Client: What surface does this binder cover on its target, the regulatory protein RecX from Bacteroidota?

Consultant: It covers a patch of helices and adjoining loops, where hydrophobic side chains lie beside acidic and other polar ones. The structures and the effects on the interface are all computed predictions, not measurements.

Client: The target sequence is: MTSTDTEEIMRNKAEIYCAAAERCLSDVTSKLIQWGASPEAMERILSHLLEERYLDEKRYAQAFVRDKYRFNGWGRLKIAMALRQKGIPNEPIDAGLNEIDEREYRQTLKALLQRKRKTVKGKTAYEQNGKLIRLALGKGYEMNEILRVLKQPTDEDSLE

The starting minibinder, 67 residues long, is: MTPQEKLRVRVRLPFAVDREVQRRVAAGEDRAEVEAEFERELVALFQAMEESPDGLEPYRRFMRRLP

Predicted structure:
């Protein structure tokens, strides 16, 4: 096949691939390399997919954030790192993360820590809190948010 | 960086990394370990490009280090 005909075939395949599920740019570049696209052909195909909104990294990031936050309980730092690993720039990442409701975020973290406190072992509250901090950091929650929640027994009483 | 420059980086970088991964694997390195190394390096590279006043300089430096 000529390079022009091969490029049109790959473009059509990429469109179908994007239509089947939300894809990020790195998903499509991996497929195009696998299919044998030249860098020049890939640049043209990706420009087309972006212009026609088959690809939209802000849209992708929004869906990823919602999914990982709601269904995996990830904090913002873990979500951001996973999106960076996909090569997504900071602006789309920040836009997606900014859609998380702060009140809901803190309540989710609080619920996580309350559930895990029932299972962590430690003779003192200090020892237990250290284990909880490490757990929440591993889920990608910010240290300042974790500390705020762990000091909340007084704050929770004041809500009344 | 312009949108065209950003796209060119996003296109050219995977080709260069793929070629270098294949070269190192052919020379006997473990594919998973090489790929993990580049994954970490690429995250750092993209962050450097975001933070740099000349966003292309970190990319050019990275590309010069490849064979």
């Amino acid at each position: 096949m000529t390079s022009t005909d091969t490029e049109e075939i790959m473009r059509n395949k990429a469109e179908i691939y994007c239509a089947a599920a939300e894809r990020c740019l790195s998903d499509v570049t991996s497929k195009l390399i696998q299919w044998g696209a030249s860098p020049e052909a890939m640049e043209r195909i990706l420009s087309h997919l972006l212009e026609e909104r088959y690809l939209d990294e802000k849209r992708y990031a929004q869906a990823f954030v919602r999914d990982k936050y709601r269904f995996n309980g990830w904090g913002r730092l873990k979500i951001a790192m996973a999106l960076r690993q996909k090569g997504i720039p900071n602006e789309p990442i920040d836009a997606g993360l900014n859609e998380i409701d702060e009140r809901e975020y803190r309540q989710t973290l609080k619920a996580l820590l309350q559930r895990k406190r029932k299972t962590v072992k430690g003779k003192t509250a200090y020892e237990q809190n250290g284990k909880l901090i490490r757990l929440a950091l591993g889920k990608g929650y910010e240290m300042n948010e974790i500390l705020r929640v762990l000091k909340q027994p007084t704050d929770e009483d004041s809500l009344e | 960086m312009t949108p065209q420059e950003k796209l060119r980086v996003r296109v050219r970088l995977p080709f260069a990394v793929d070629r270098e991964v294949q070269r190192r694997v052919a020379a006997g390195e473990d594919r998973a370990e090489v790929e993990a190394e580049f994954e970490r390096e690429l995250v750092a590279l993209f962050q450097a490009m975001e933070e740099s006043p000349d966003g292309l300089e970190p990319y050019r430096r990275f590309m010069r280090r490849l064979p």

How do they fit together?

Consultant: The binder's first helix lays Leu7, Val11 and Phe15 across a surface that includes target Ile33, Pro39, Met42 and Leu46. Its Arg10 and Arg12 form salt bridges with target Glu57 and Glu40, respectively. The second helix meets the target from Gln85 to Asn90. Each candidate is made from the best design so far, the baseline, and compared with it.

Client: What does Ala32 to Gly do in the binder's second helix?

Consultant: It ranks about the same, so the baseline stays. Neither residue keeps a steady contact with the target, which may be why losing the methyl group matters little.

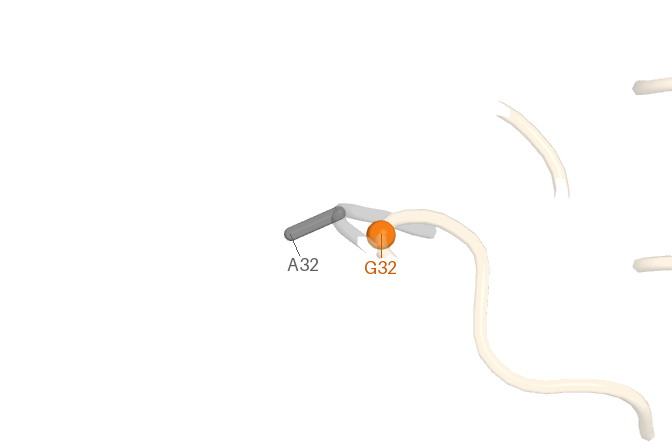
Binder Ala32 to Gly, with the old side chain gray and the new one orange; target residues, blue in close-ups, are too distant to appear here. Each close-up shows one of several predicted models, with close polar atoms joined by dashes; the text counts only contacts that most of the models share.

Client: And Val11 to Lys, in the first helix?

Consultant: That candidate scores far below the baseline and is dropped. Valine nestles against target Pro39, Met42 and Glu43, whereas the lysine variant cannot be placed reliably on the target. A long, charged side chain probably suits this largely nonpolar spot poorly.

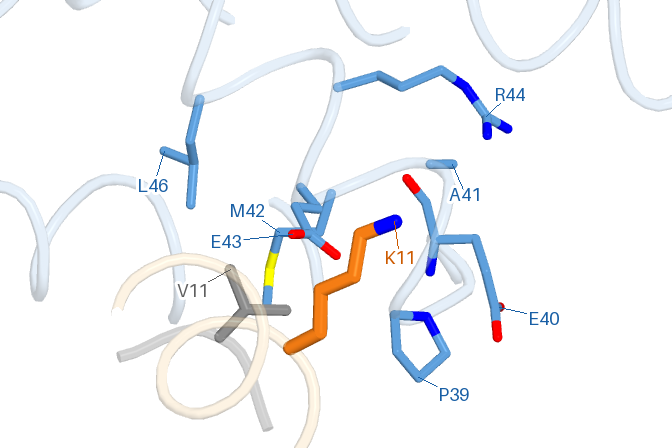
Binder Val11 to Lys, laid onto the earlier design's pose, near target Pro39, Met42, Glu43 and Leu46.

Client: How does Phe46 to Asn fare in the second helix?

Consultant: It ranks better and becomes the baseline. The phenylalanine ring rests on target Gly87, which asparagine only grazes. Reduced contact does not explain the gain, though a small polar residue may sit more comfortably beside this loop.

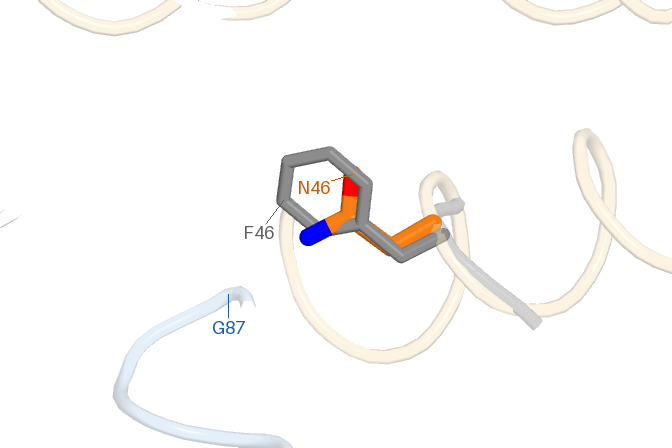
Binder Phe46 to Asn beside target Gly87.

Client: What about Glu50 to Met, further along that helix?

Consultant: Predicted affinity is far lower, so Glu50 stays. The glutamate lies against target Pro89 and Asn90, hydrogen bonding to both the backbone and side chain of Asn90. With methionine, no dependable binding arrangement emerges, perhaps because its nonpolar side chain cannot replace those bonds.

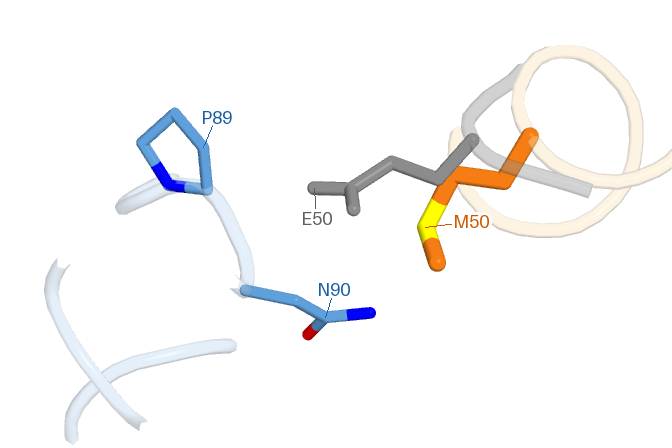
Binder Glu50 to Met with target Pro89 and Asn90.

Client: What happens with Arg12 to Met in the first helix?

Consultant: The modelled interaction gets much weaker, and the substitution is discarded. In this baseline, arginine touches target Pro39 and forms salt bridges with Glu40 and Glu43. Methionine keeps only the proline contact, suggesting that the lost charge matters. Nearby, target Glu43 gains contact with binder Leu7 and loses it with binder Arg8.

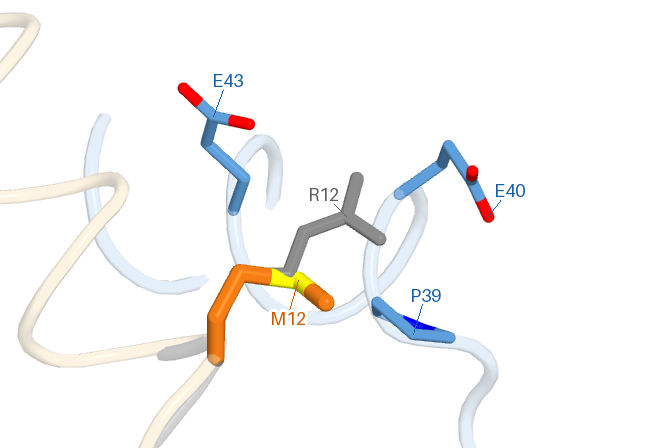
Binder Arg12 to Met with target Pro39, Glu40 and Glu43.

Client: And Arg12 to Gly?

Consultant: This ranks far worse too, so arginine remains. Glycine holds neither the salt bridges nor the proline contact, although binder Leu7 again picks up target Glu43. Lost charge pairing could account for both results, and glycine may also loosen the helix.

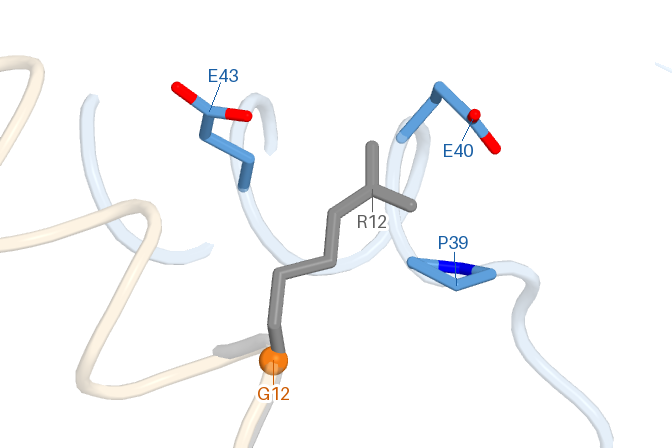
Binder Arg12 to Gly with target Pro39, Glu40 and Glu43.

Client: What comes of Gln4 to Arg, early in the first helix?

Consultant: It scores level with the baseline and is not kept. Neither side chain steadily engages the target, so the added charge apparently finds no partner.

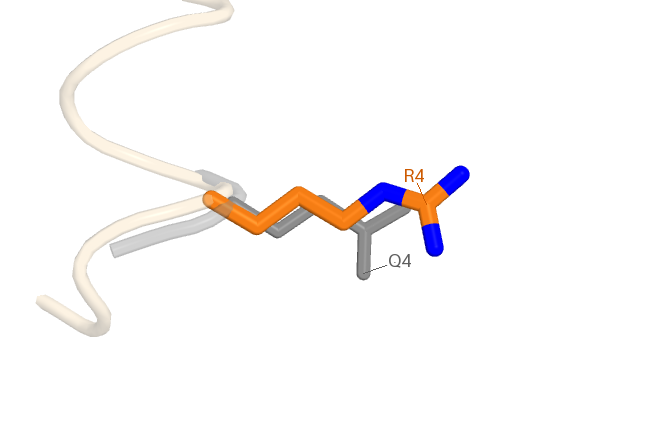
Binder Gln4 to Arg, with no target residue near enough to draw.

Client: How about Glu39 to Val in the second helix?

Consultant: Predicted affinity is higher, and Val39 joins Asn46 in the baseline. Glutamate only brushes target Gln85, while valine packs against it, so a compact nonpolar group plausibly fits better there. Elsewhere, binder Phe15 gains contact with target Ala37, and binder Arg12 loses its salt bridge to target Glu43.

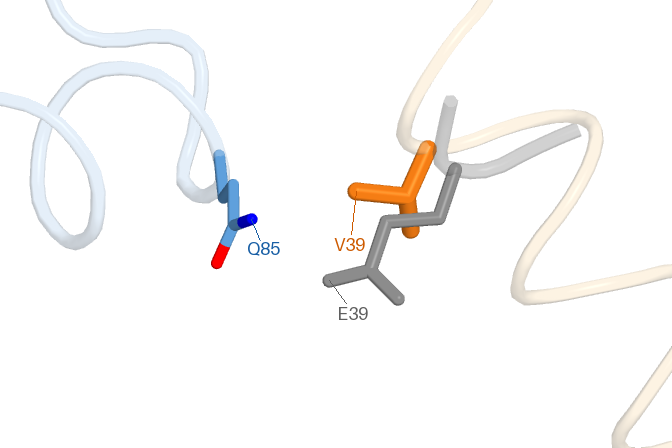
Binder Glu39 to Val beside target Gln85.

Client: What does Arg10 to Thr do in the first helix?

Consultant: It is far inferior by the score, so Arg10 stays. Arginine lies against target Leu25, pairs with Glu57 and hydrogen bonds to the backbone of Gly87. The threonine variant's placement is uncertain. Being short and neutral, threonine probably cannot span those partners.

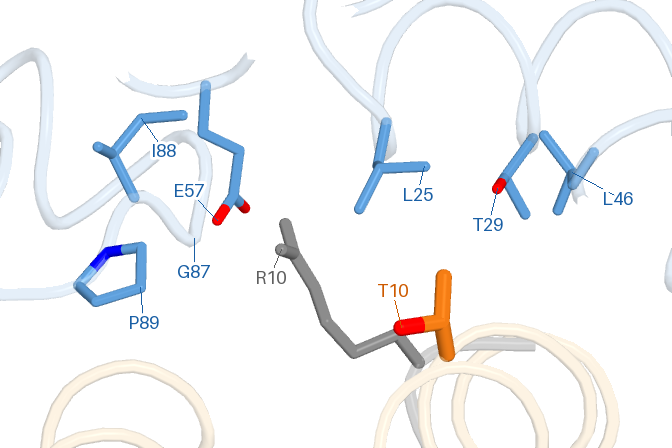
Binder Arg10 to Thr among target residues including Leu25, Glu57 and Gly87.

Client: What about Gln4 to Arg on the current baseline?

Consultant: The ranking is again essentially unchanged, and Gln4 is retained. Either residue now skims target Glu43, but arginine makes no salt bridge with it. A nearby opposite charge does not guarantee a useful pair.

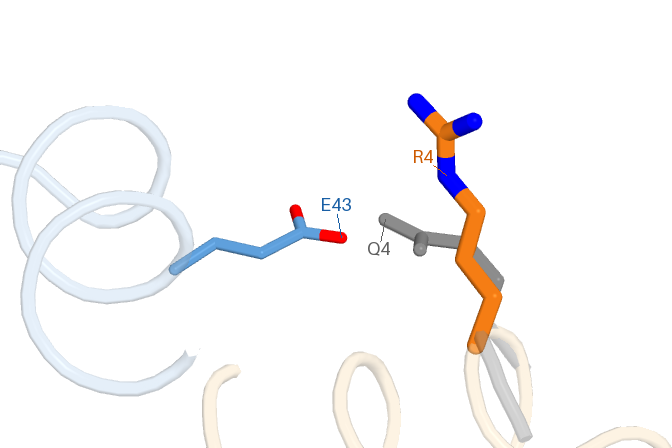
Binder Gln4 to Arg near target Glu43.

Client: How do Pro14 to Ala in the first helix and Gly55 to Pro in the third fare together?

Consultant: The pair scores above the baseline, and both are carried forward. Pro14 presses on target Thr29, whereas alanine lightly touches Thr29 and Ile33. Binder position 55 has no steady target contact either way. Binder Arg12 loses its contacts with target Pro39 and Glu40, so the contacts do not explain the gain. Removing a proline may regularize the first helix, and replacing glycine may stiffen the third, but neither substitution can be credited alone.

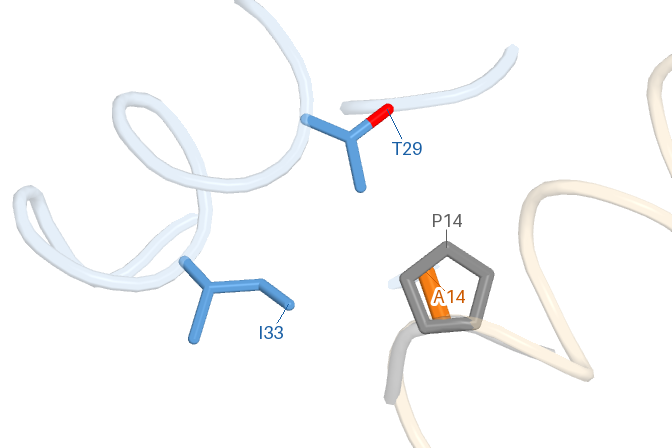
Binder Pro14 to Ala with target Thr29 and Ile33.

Client: And Glu50 to Gln in the second helix?

Consultant: Predicted affinity is about the same, so glutamate stays. Glutamine keeps the hydrogen bond to the backbone of target Asn90, loses the one to its side chain and adds contact with Pro89. Binder Gln47 also gains a hydrogen bond to Asn90. Set beside methionine, this suggests that hydrogen bonding matters more here than negative charge.

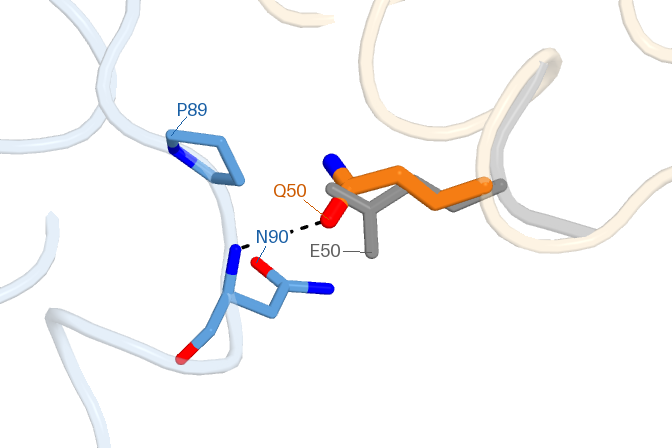
Binder Glu50 to Gln with target Pro89 and Asn90.

Client: What does Phe15 to Tyr do in the first helix?

Consultant: It ranks alongside the baseline and is not adopted. Both rings contact target Ile33, Ser38, Pro39 and Met42. Tyrosine adds hydrogen bonds to the backbone of target Ala37 and Ser38, which may merely repay the cost of taking its hydroxyl out of water.

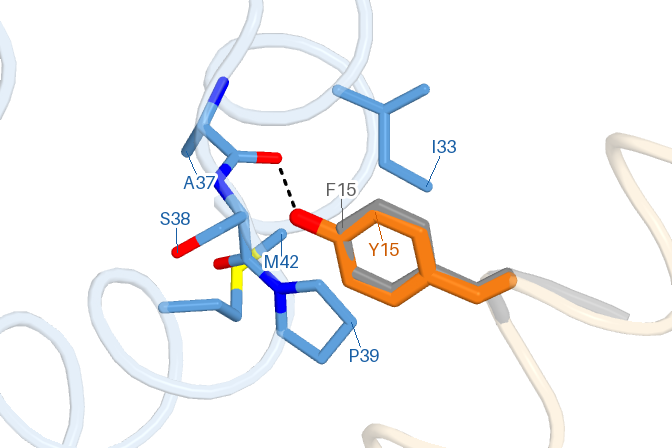
Binder Phe15 to Tyr with target Ile33, Ala37, Ser38, Pro39 and Met42.

Client: And Phe15 to Leu?

Consultant: The modelled interaction is about as strong, and Phe15 remains. Leucine still reaches target Ile33, Pro39 and Met42, though not Ser38, while binder Val11 loses touch with Pro39. Hydrophobic bulk appears sufficient here without an aromatic ring.

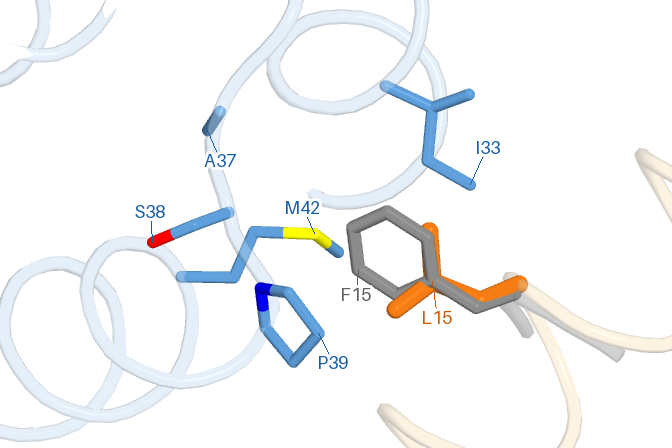
Binder Phe15 to Leu with target Ile33, Ala37, Ser38, Pro39 and Met42.

Client: What about Ala14 to His together with Phe15 to Met?

Consultant: That candidate scores about even, leaving the baseline as it is. Histidine reaches further than alanine, contacting target Ser26, Thr29, Ser30 and Ile33 and hydrogen bonding to Ser30. Methionine keeps the phenylalanine's partners except Ser38. Binder Leu7 gains target Leu25, binder Arg12 regains target Pro39 and Glu40, and binder Val11 loses Pro39. The added contacts bring no net benefit, though the two substitutions could be offsetting each other.

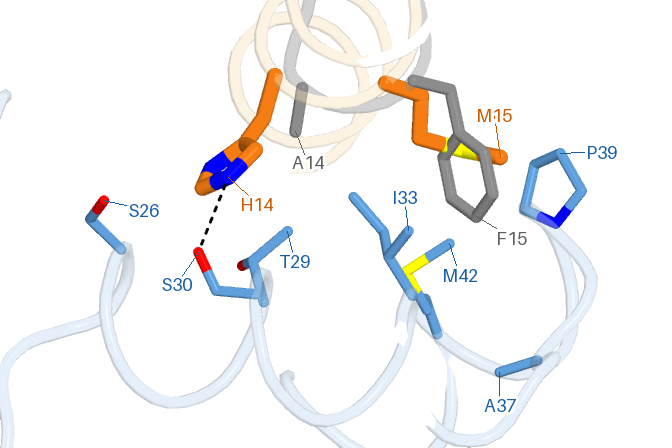
Binder Ala14 to His and Phe15 to Met with target Ser26, Thr29, Ser30, Ile33, Pro39 and Met42.

Client: How does Val11 to Gln fare with Phe15 to Trp?

Consultant: It ranks far worse, and neither is kept. The original residues share the surface around target Pro39 and Met42, and the variant has no trustworthy position on the target. A polar residue at binder position 11 may be the trouble, as with lysine, but tryptophan could also crowd the site.

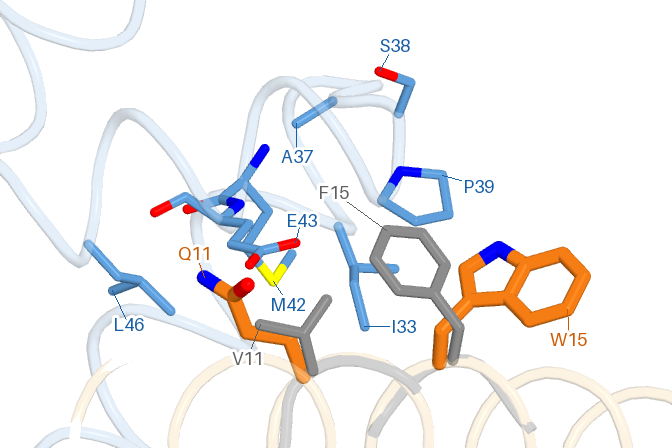
Binder Val11 to Gln and Phe15 to Trp, laid onto the earlier design's pose, near target Ile33, Pro39, Met42 and Glu43.

Client: And Ala14 to Arg with Glu50 to Leu?

Consultant: Predicted affinity is much lower, so the baseline stands. Arginine sits more fully against target Thr29 and Ile33 and hydrogen bonds to Ser26, but leucine loses the hydrogen bonds to target Asn90 and scarcely reaches it. Binder Phe15 loses target Ile33 and Ser38, and binder Val43 loses target Arg84, although binder Arg12 regains its bridge to target Glu40. Blaming leucine would fit the methionine result at position 50, but arginine may contribute.

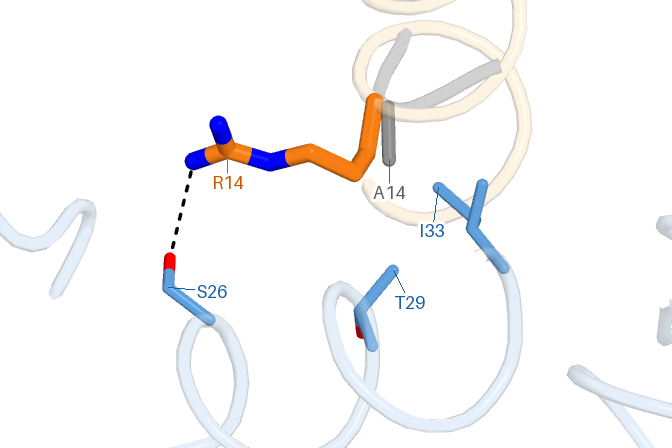
Binder Ala14 to Arg with target Ser26, Thr29 and Ile33.

Client: Which design is best overall?

Consultant: The one carrying Pro14 to Ala, Glu39 to Val, Phe46 to Asn and Gly55 to Pro. It ranks far better than the start, and its interface is predicted with confidence.

Its sequence is: MTPQEKLRVRVRLAFAVDREVQRRVAAGEDRAEVEAEFVRELVALNQAMEESPDPLEPYRRFMRRLP

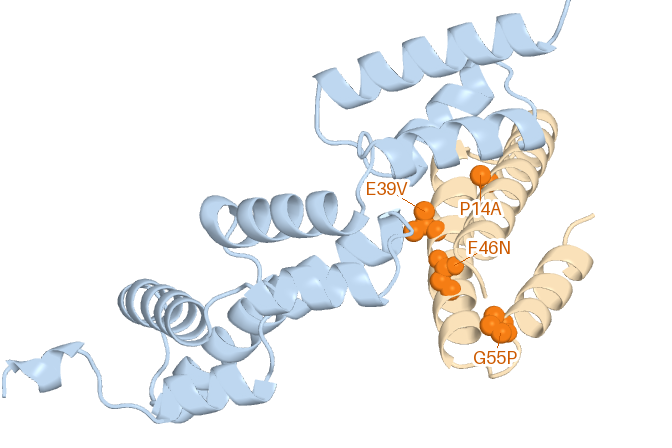
The whole final complex, with the target pale blue, the binder pale orange and side chains that differ from the start as orange spheres.

Client: So what does this target want from a binder?

Consultant: On the binder's first helix, the predictions favor arginine at position 10, reaching target Glu57 and Gly87, and a compact hydrophobic residue at 11. Position 15 suits a larger hydrophobic side chain against target Ile33, Pro39 and Met42, with phenylalanine, tyrosine and leucine ranking alike. Binder Leu7, Arg8 and Asp18 also make contact, though no candidate tests them. Arginine is favored over methionine or glycine at 12, with the caveat that its salt bridges are absent from the best design.

On the second helix, they favor valine at 39 against target Gln85, beside the untested binder Val43, along with asparagine over phenylalanine at 46. Position 50 calls for glutamate or glutamine to hydrogen bond with target Asn90. Binder Ala14 and Pro55 are favored as a pair.

The predictions argue against a long polar or charged residue at 11, a nonpolar one at 50, and giving up the arginine at 10 or 12. Extra contacts alone do not reliably raise predicted affinity.